Scientist: The target is a STAS domain-containing protein from Actinomadura, with this sequence: MTASPSALPLGPRLRVDMAAAGPWIVIELFGELDLATVPALMEQAETAIAMTGAPWLALDLSQVSFCDSSGLNAFIRLWKHLRKVRGELALLRPHRRVFNLLERTGLDGVMQICDTLPA

The starting nanobody, numbered sequentially along its chain, is: QVQLVESGGGLVQPGGSLRLSCAASGFTLSDYSMSWVRQAPGEGFEWVSSIYPDGRIKDGDSAKGRFTTSRDDAKNTLYLQMSNLQPEDTGVYYCATWEPIGGNRRRPSWGQGTQVTVSS

Backbone model:
Amino acid sequence: MTASPSALPLGPRLRVDMAAAGPWIVIELFGELDLATVPALMEQAETAIAMTGAPWLALDLSQVSFCDSSGLNAFIRLWKHLRKVRGELALLRPHRRVFNLLERTGLDGVMQICDTLPA
Amino acid sequence: QVQLVESGGGLVQPGGSLRLSCAASGFTLSDYSMSWVRQAPGEGFEWVSSIYPDGRIKDGDSAKGRFTTSRDDAKNTLYLQMSNLQPEDTGVYYCATWEPIGGNRRRPSWGQGTQVTVSS
């Protein structure tokens, strides 16, 4: 009986899982990307870079319900790091609202945005 | 169960050498990509090197020309031979692998690390 105490707050507003898809390390994101949750993304993404050196890293945004400027800044930081180490960054399946934010900021012309990962 | 145990760290003078070991149990080390990763005090993690199942080695900028990664399959052990150590090499050194946890899911698996301190 692993009880969830009823007095505890709701779980984290962002969950971060990792998966493999061919040569890609996929970071699966569930929830919200903002100033408070971005550190969890950065910790996992920087771990993946540190363990692989020059990874092909994908952020799966299909379960991201909210993303603000802090989230976009996190994408920019990762994109810069990956270019420096000669890795790759892809953004997978952003919802319309997140895609519109990427488009309005011009990041859709800078970063790879995909429905499926290139082989 | 996957276990990784690093050893061989210590205090050395600038220009000195150390050989780090990573003893693996619960899996066959040569079936997985293995990496050395380090963390200086107050800093993020830095990739040092990787060795792949086919034996290919890739070195990070900090390792090129000074560090040599190898493995001994009979002992299920990964090594990092470090030479010409400098104070900026100070940190905790970890060996790491991607542990399968079902399907295509992976999680990082690390040892506890071994401390390397380079100071006069």

Colleague: All the structures and binding outcomes here are computer predictions, not measurements.

Scientist: What does W98→I in the nanobody do to the predicted strength of the complex?

Colleague: It weakens it greatly. W98, in CDR3, lies against the target's M18, I25, A48 and M51, and with isoleucine no reliable binding pose emerges. Isoleucine is hydrophobic too, but probably too small to span that patch.

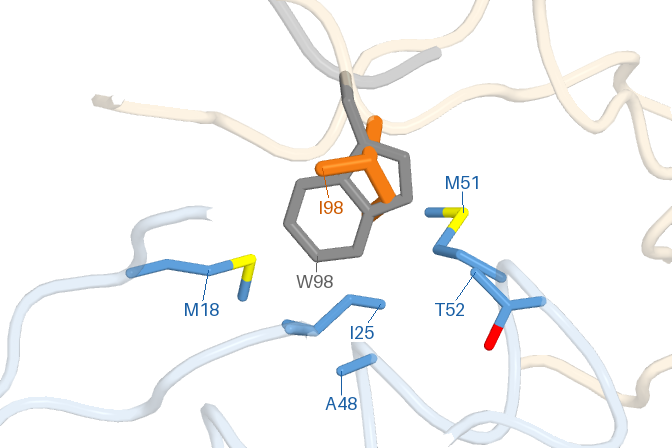
W98→I near target M18, I25, A48, M51 and T52, with the old side chain gray, the new one orange and target residues blue. In every panel, a dashed line is a polar contact in that particular model; a bond that most other predictions lack is treated as absent in the text.

Scientist: I only have budget for variants predicted to improve binding. Does T97→S qualify?

Colleague: It doesn't; predicted binding falls sharply, and the pose becomes uncertain. T97 in CDR3 only grazes the target's M51, so contacts don't explain this. Threonine's branched side chain may help hold the base of the loop in shape.

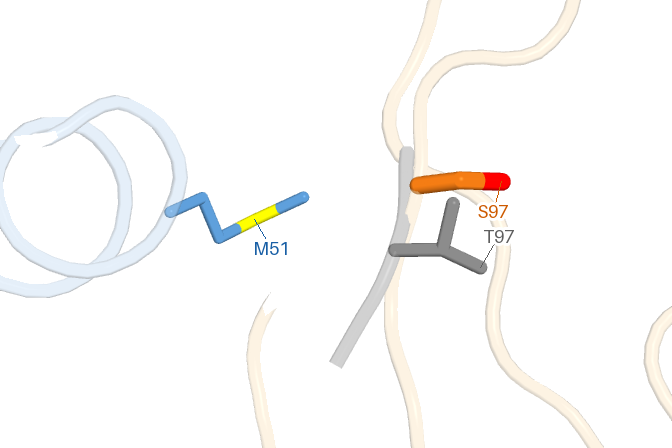
T97→S beside target M51.

Scientist: Is the K58→Q design expected to be a poorer binder than the running best?

Colleague: No, a better one. K58 in CDR2 has no lasting contact with the target, whereas glutamine rests against G53 in a target loop. A neutral amide may settle there more easily than a charged amine. This design becomes the running best.

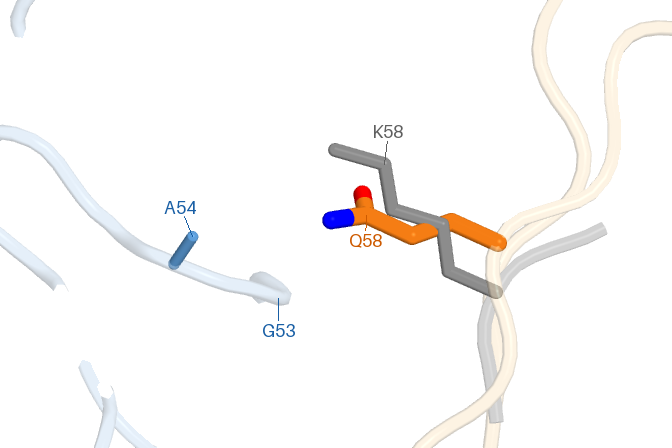
K58→Q near target G53 and A54.

Scientist: For predicted binding, is T97→P an upgrade or a downgrade?

Colleague: A large downgrade. Threonine's light touch on the target's M51 gives way to no dependable pose at all. Proline restricts the backbone and removes its amide hydrogen, so, as with serine, I suspect a disturbed CDR3 base.

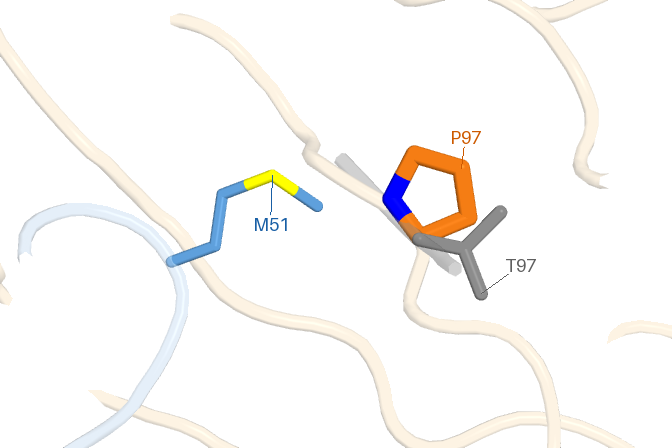
T97→P beside target M51, with the variant laid onto the earlier design's pose.

Scientist: What does P108→F do to the modelled complex?

Colleague: It weakens it severely. P108 in CDR3 sits against T47 and M51 on a target helix, and the phenylalanine design can't be placed with confidence. The larger ring may not fit, or the loop may need proline's stiffness.

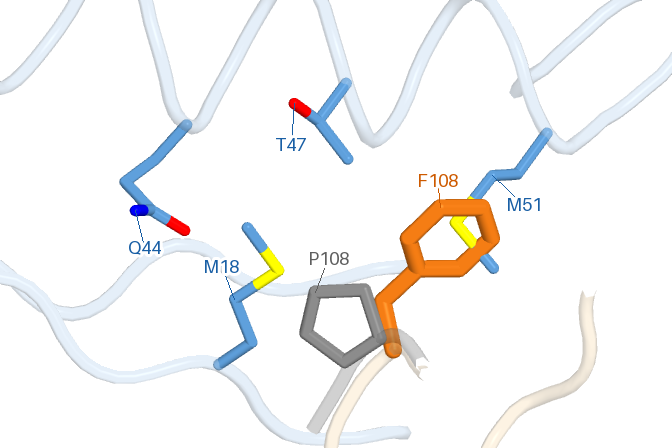
P108→F near target M18, Q44, T47 and M51, with the variant laid onto the earlier design's pose.

Scientist: Does R106→K earn a place in my budget?

Colleague: It doesn't; predicted binding is flat. Either residue at this CDR3 position makes a backbone-to-backbone hydrogen bond with the target's M18 and leans on its A20, so arginine's particular tip seems unnecessary. The neighbouring R105 picks up contact with the target's D17, to no evident benefit. R106 stays.

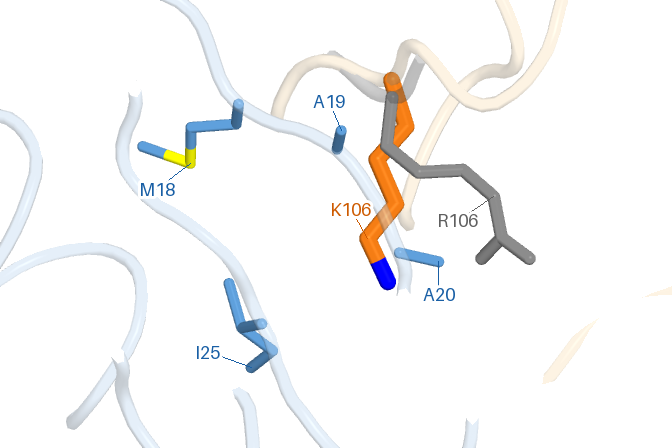
R106→K near target M18, A19, A20 and I25.

Scientist: Is A96→N predicted to bind more poorly than the running best?

Colleague: Yes, far more poorly. A96, at the start of CDR3, puts its methyl group against the target's M51, and asparagine leaves no convincing pose. A larger, polar group probably suits neither the space nor the greasy methionine.

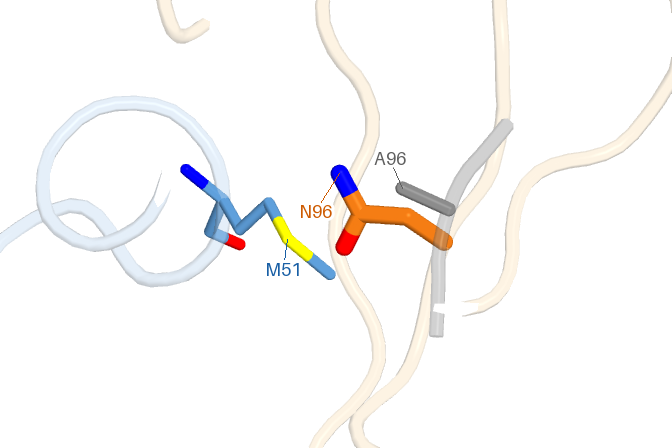
A96→N beside target M51.

Scientist: Is W98→P an upgrade or a downgrade in the predictions?

Colleague: A steep downgrade, with no trustworthy pose. Like isoleucine, proline lacks the broad ring that covers the target's M18, I25, A48 and M51, and it may also bend the backbone. Both results suggest that tryptophan's large surface matters.

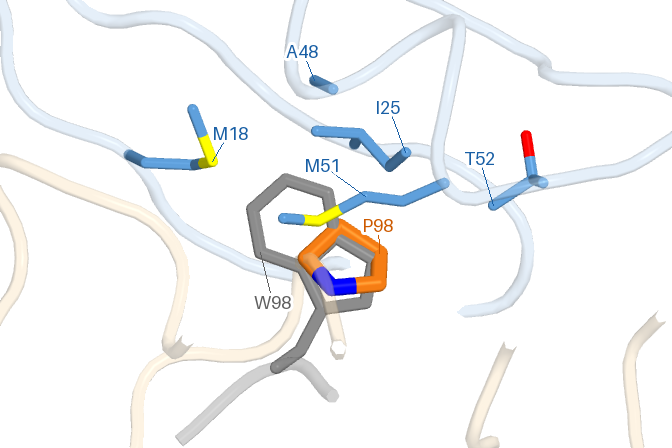
W98→P near target M18, I25, A48, M51 and T52.

Scientist: How does S33→Q affect the computed strength of the complex?

Colleague: It strengthens it. S33 in CDR1 makes no consistent contact, but glutamine forms hydrogen bonds with the target's T52 and the backbone of M51. Its extra length apparently brings a polar group within reach of the helix end. The running best now carries K58→Q + S33→Q.

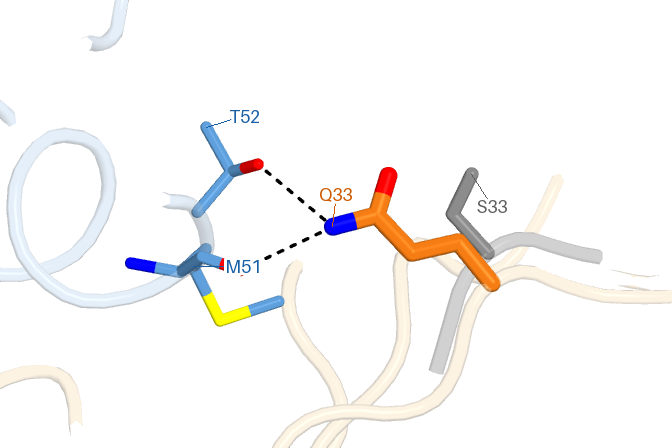
S33→Q near target M51 and T52.

Scientist: Does S35→G qualify as a predicted improvement?

Colleague: It doesn't; expected binding drops a long way, and the pose is no longer well defined. S35 in CDR1 hydrogen-bonds to the backbone of the target's M51. Glycine has no side chain to supply that bond, which is the likely cost.

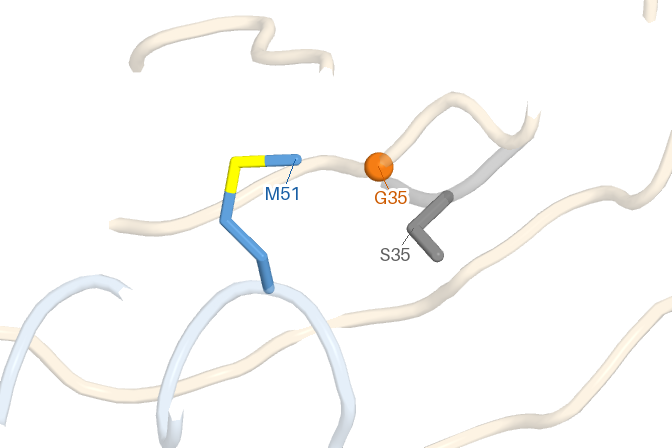
S35→G beside target M51.

Scientist: Should I expect N104→D to bind more poorly than the running best?

Colleague: No, about equally. N104 in CDR3 holds the backbone of the target's A20 through a main-chain hydrogen bond and an additional one. Aspartate, whose side chain can't donate, keeps only the main-chain bond, so the other seems dispensable. N104 is retained.

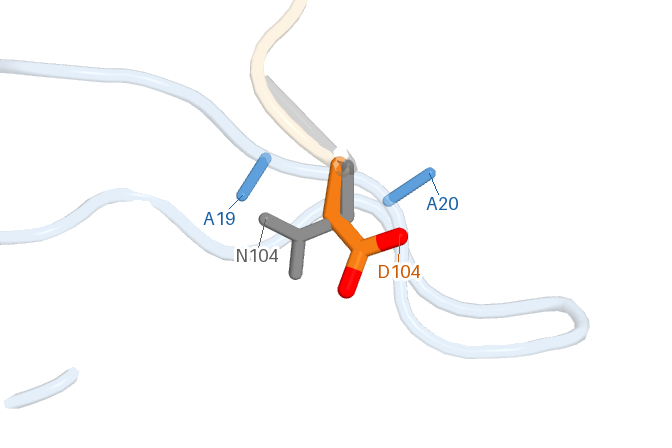
N104→D near target A19 and A20.

Scientist: Is S35→N a modelled upgrade or downgrade?

Colleague: A major downgrade. Asparagine merely brushes the target's M51 where serine bonds to its backbone, and the nanobody's Q33 loses its bond to the target's T52. With glycine also faring badly, this site appears to need a short hydrogen-bonding group in just the right place.

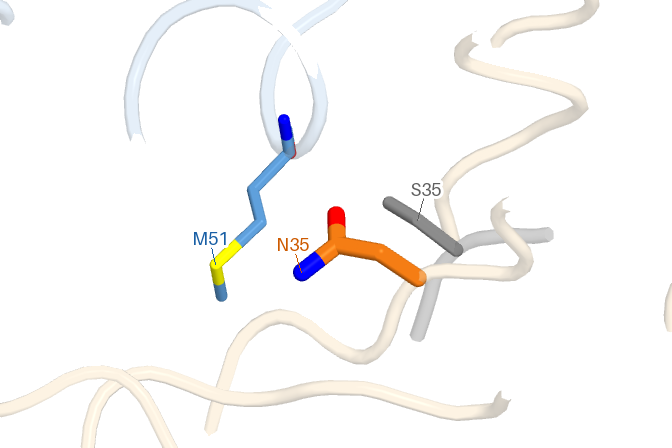
S35→N beside target M51.

Scientist: What does the nanobody replacement Y52→N do to predicted binding strength?

Colleague: Nothing notable. The CDR2 tyrosine hydrogen-bonds to the target's T52, while asparagine keeps no regular contact, and the nanobody's Q33 also loses its bond to the target's M51 backbone. The contacts don't explain why those losses cost so little. Y52 stays.

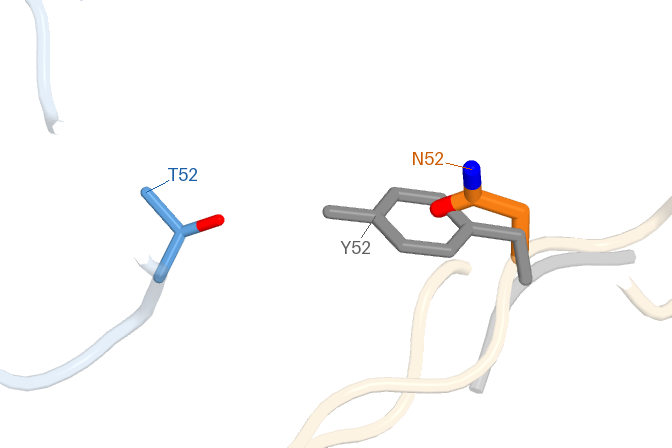
Nanobody Y52→N beside target T52.

Scientist: Do the predictions justify spending on P108→D?

Colleague: They don't; binding goes down heavily. In the running best, proline touches the target's M18, T47 and M51. Aspartate reaches only M51, and the nanobody's Q33 loses its bond to the target's T52. A charge probably suits this largely nonpolar spot badly, but phenylalanine also loses, pointing to proline's compact, rigid shape.

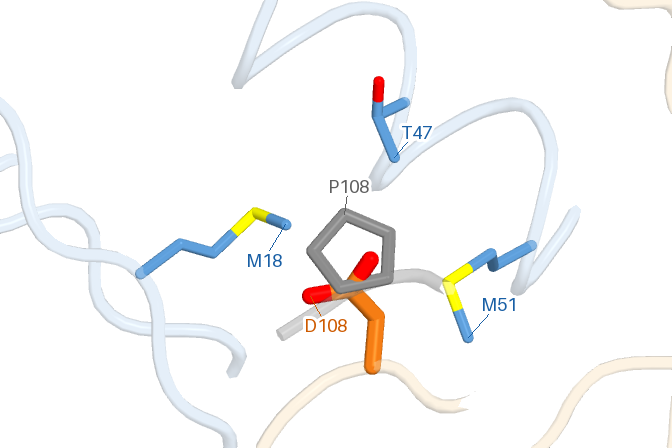
P108→D near target M18, T47 and M51.

Scientist: Is Q33→F a poorer predicted binder than the running best?

Colleague: Yes, a poorer one. Phenylalanine rests on the target's T52 but can't reproduce glutamine's hydrogen bonds to T52 and the M51 backbone. Taken with serine, this suggests the position rewards reach and polarity together.

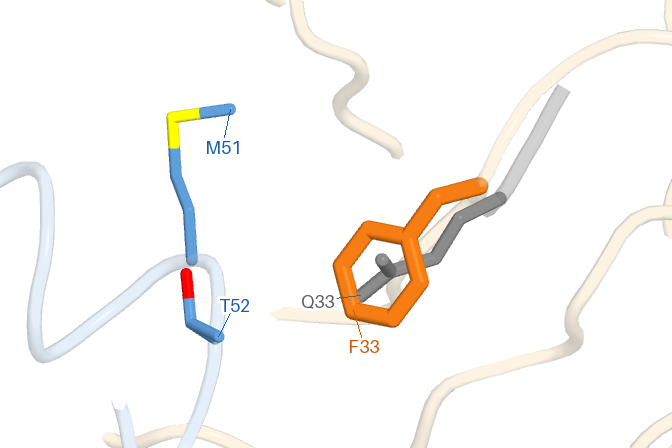
Q33→F near target M51 and T52.

Scientist: For computed binding, is R106→I an upgrade or a downgrade?

Colleague: An upgrade. The backbone bond to the target's M18 survives, and where arginine leans only on A20, isoleucine nestles against M18, A19, A20 and I25. A branched hydrocarbon plausibly suits this nonpolar strand surface better than arginine or lysine. Although the nanobody's P108 loses touch with M18, the replacement joins the running best.

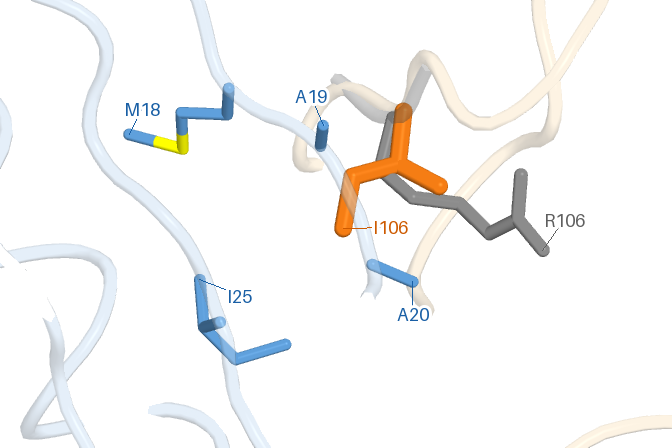
R106→I near target M18, A19, A20 and I25.

Scientist: What does I106→W do to the predicted complex?

Colleague: It weakens it greatly. Tryptophan keeps the backbone bond to the target's M18 but lies against only A19, and the nanobody's N104 loses its backbone bond to the target's A20. The nanobody's R105 gains a salt bridge to target E28, and its P108 regains target M18, but these don't compensate. The bulky ring probably displaces the loop.

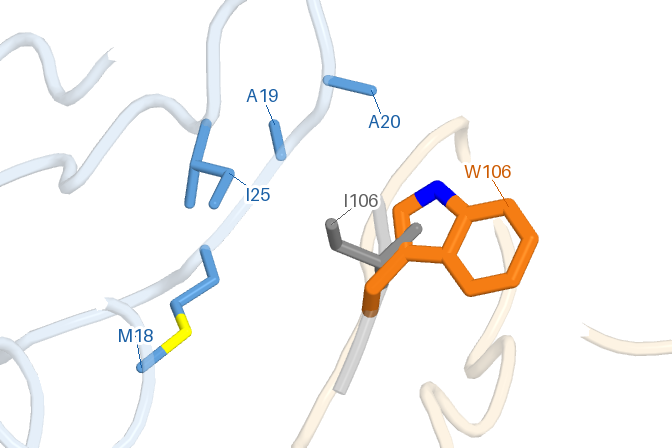
I106→W near target M18, A19, A20 and I25.

Scientist: Which design is best overall?

Colleague: The one carrying S33→Q + K58→Q + R106→I. It is predicted to bind far better than the start, with a confidently modelled interface. Its sequence is: QVQLVESGGGLVQPGGSLRLSCAASGFTLSDYQMSWVRQAPGEGFEWVSSIYPDGRIQDGDSAKGRFTTSRDDAKNTLYLQMSNLQPEDTGVYYCATWEPIGGNRIRPSWGQGTQVTVSS

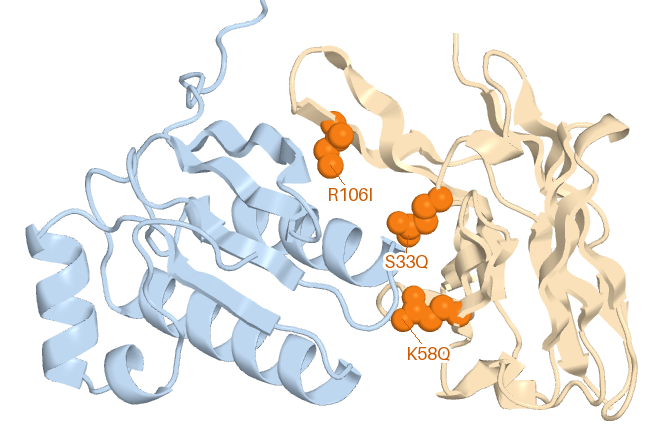
The whole final complex, with the target pale blue, the nanobody pale orange and the side chains that differ from the start as orange spheres.

Scientist: So what does this target want from a binder?

Colleague: The predictions favor a close nonpolar fit around the target's M51 and the neighbouring helix and strands. On the nanobody, that means a small A96, a broad aromatic W98 and a compact P108, with framework W110 on target T47 and M51, and framework V37 and W47 on target A50.

At the helix end, they favor hydrogen bonds from the nanobody's short S35 and longer Q33. Along the target's M18 to A20 strand, they favor backbone pairing through nanobody positions 104 and 106, with a medium-sized, branched hydrophobic side chain at 106. Glutamine is preferred to lysine at 58, though its contact with target G53 isn't evident in the final model. That model also has nanobody D61 forming a salt bridge with target R86, and nanobody R105 near the like-charged target R15, but no replacement tests either pairing.

Nanobody positions 52 and 104 each tolerate the one replacement tried. The predictions argue against shrinking W98, disturbing T97 or S35, putting a larger polar group at 96, placing bulk or charge at 108, and using aromatic rings at 33 or 106.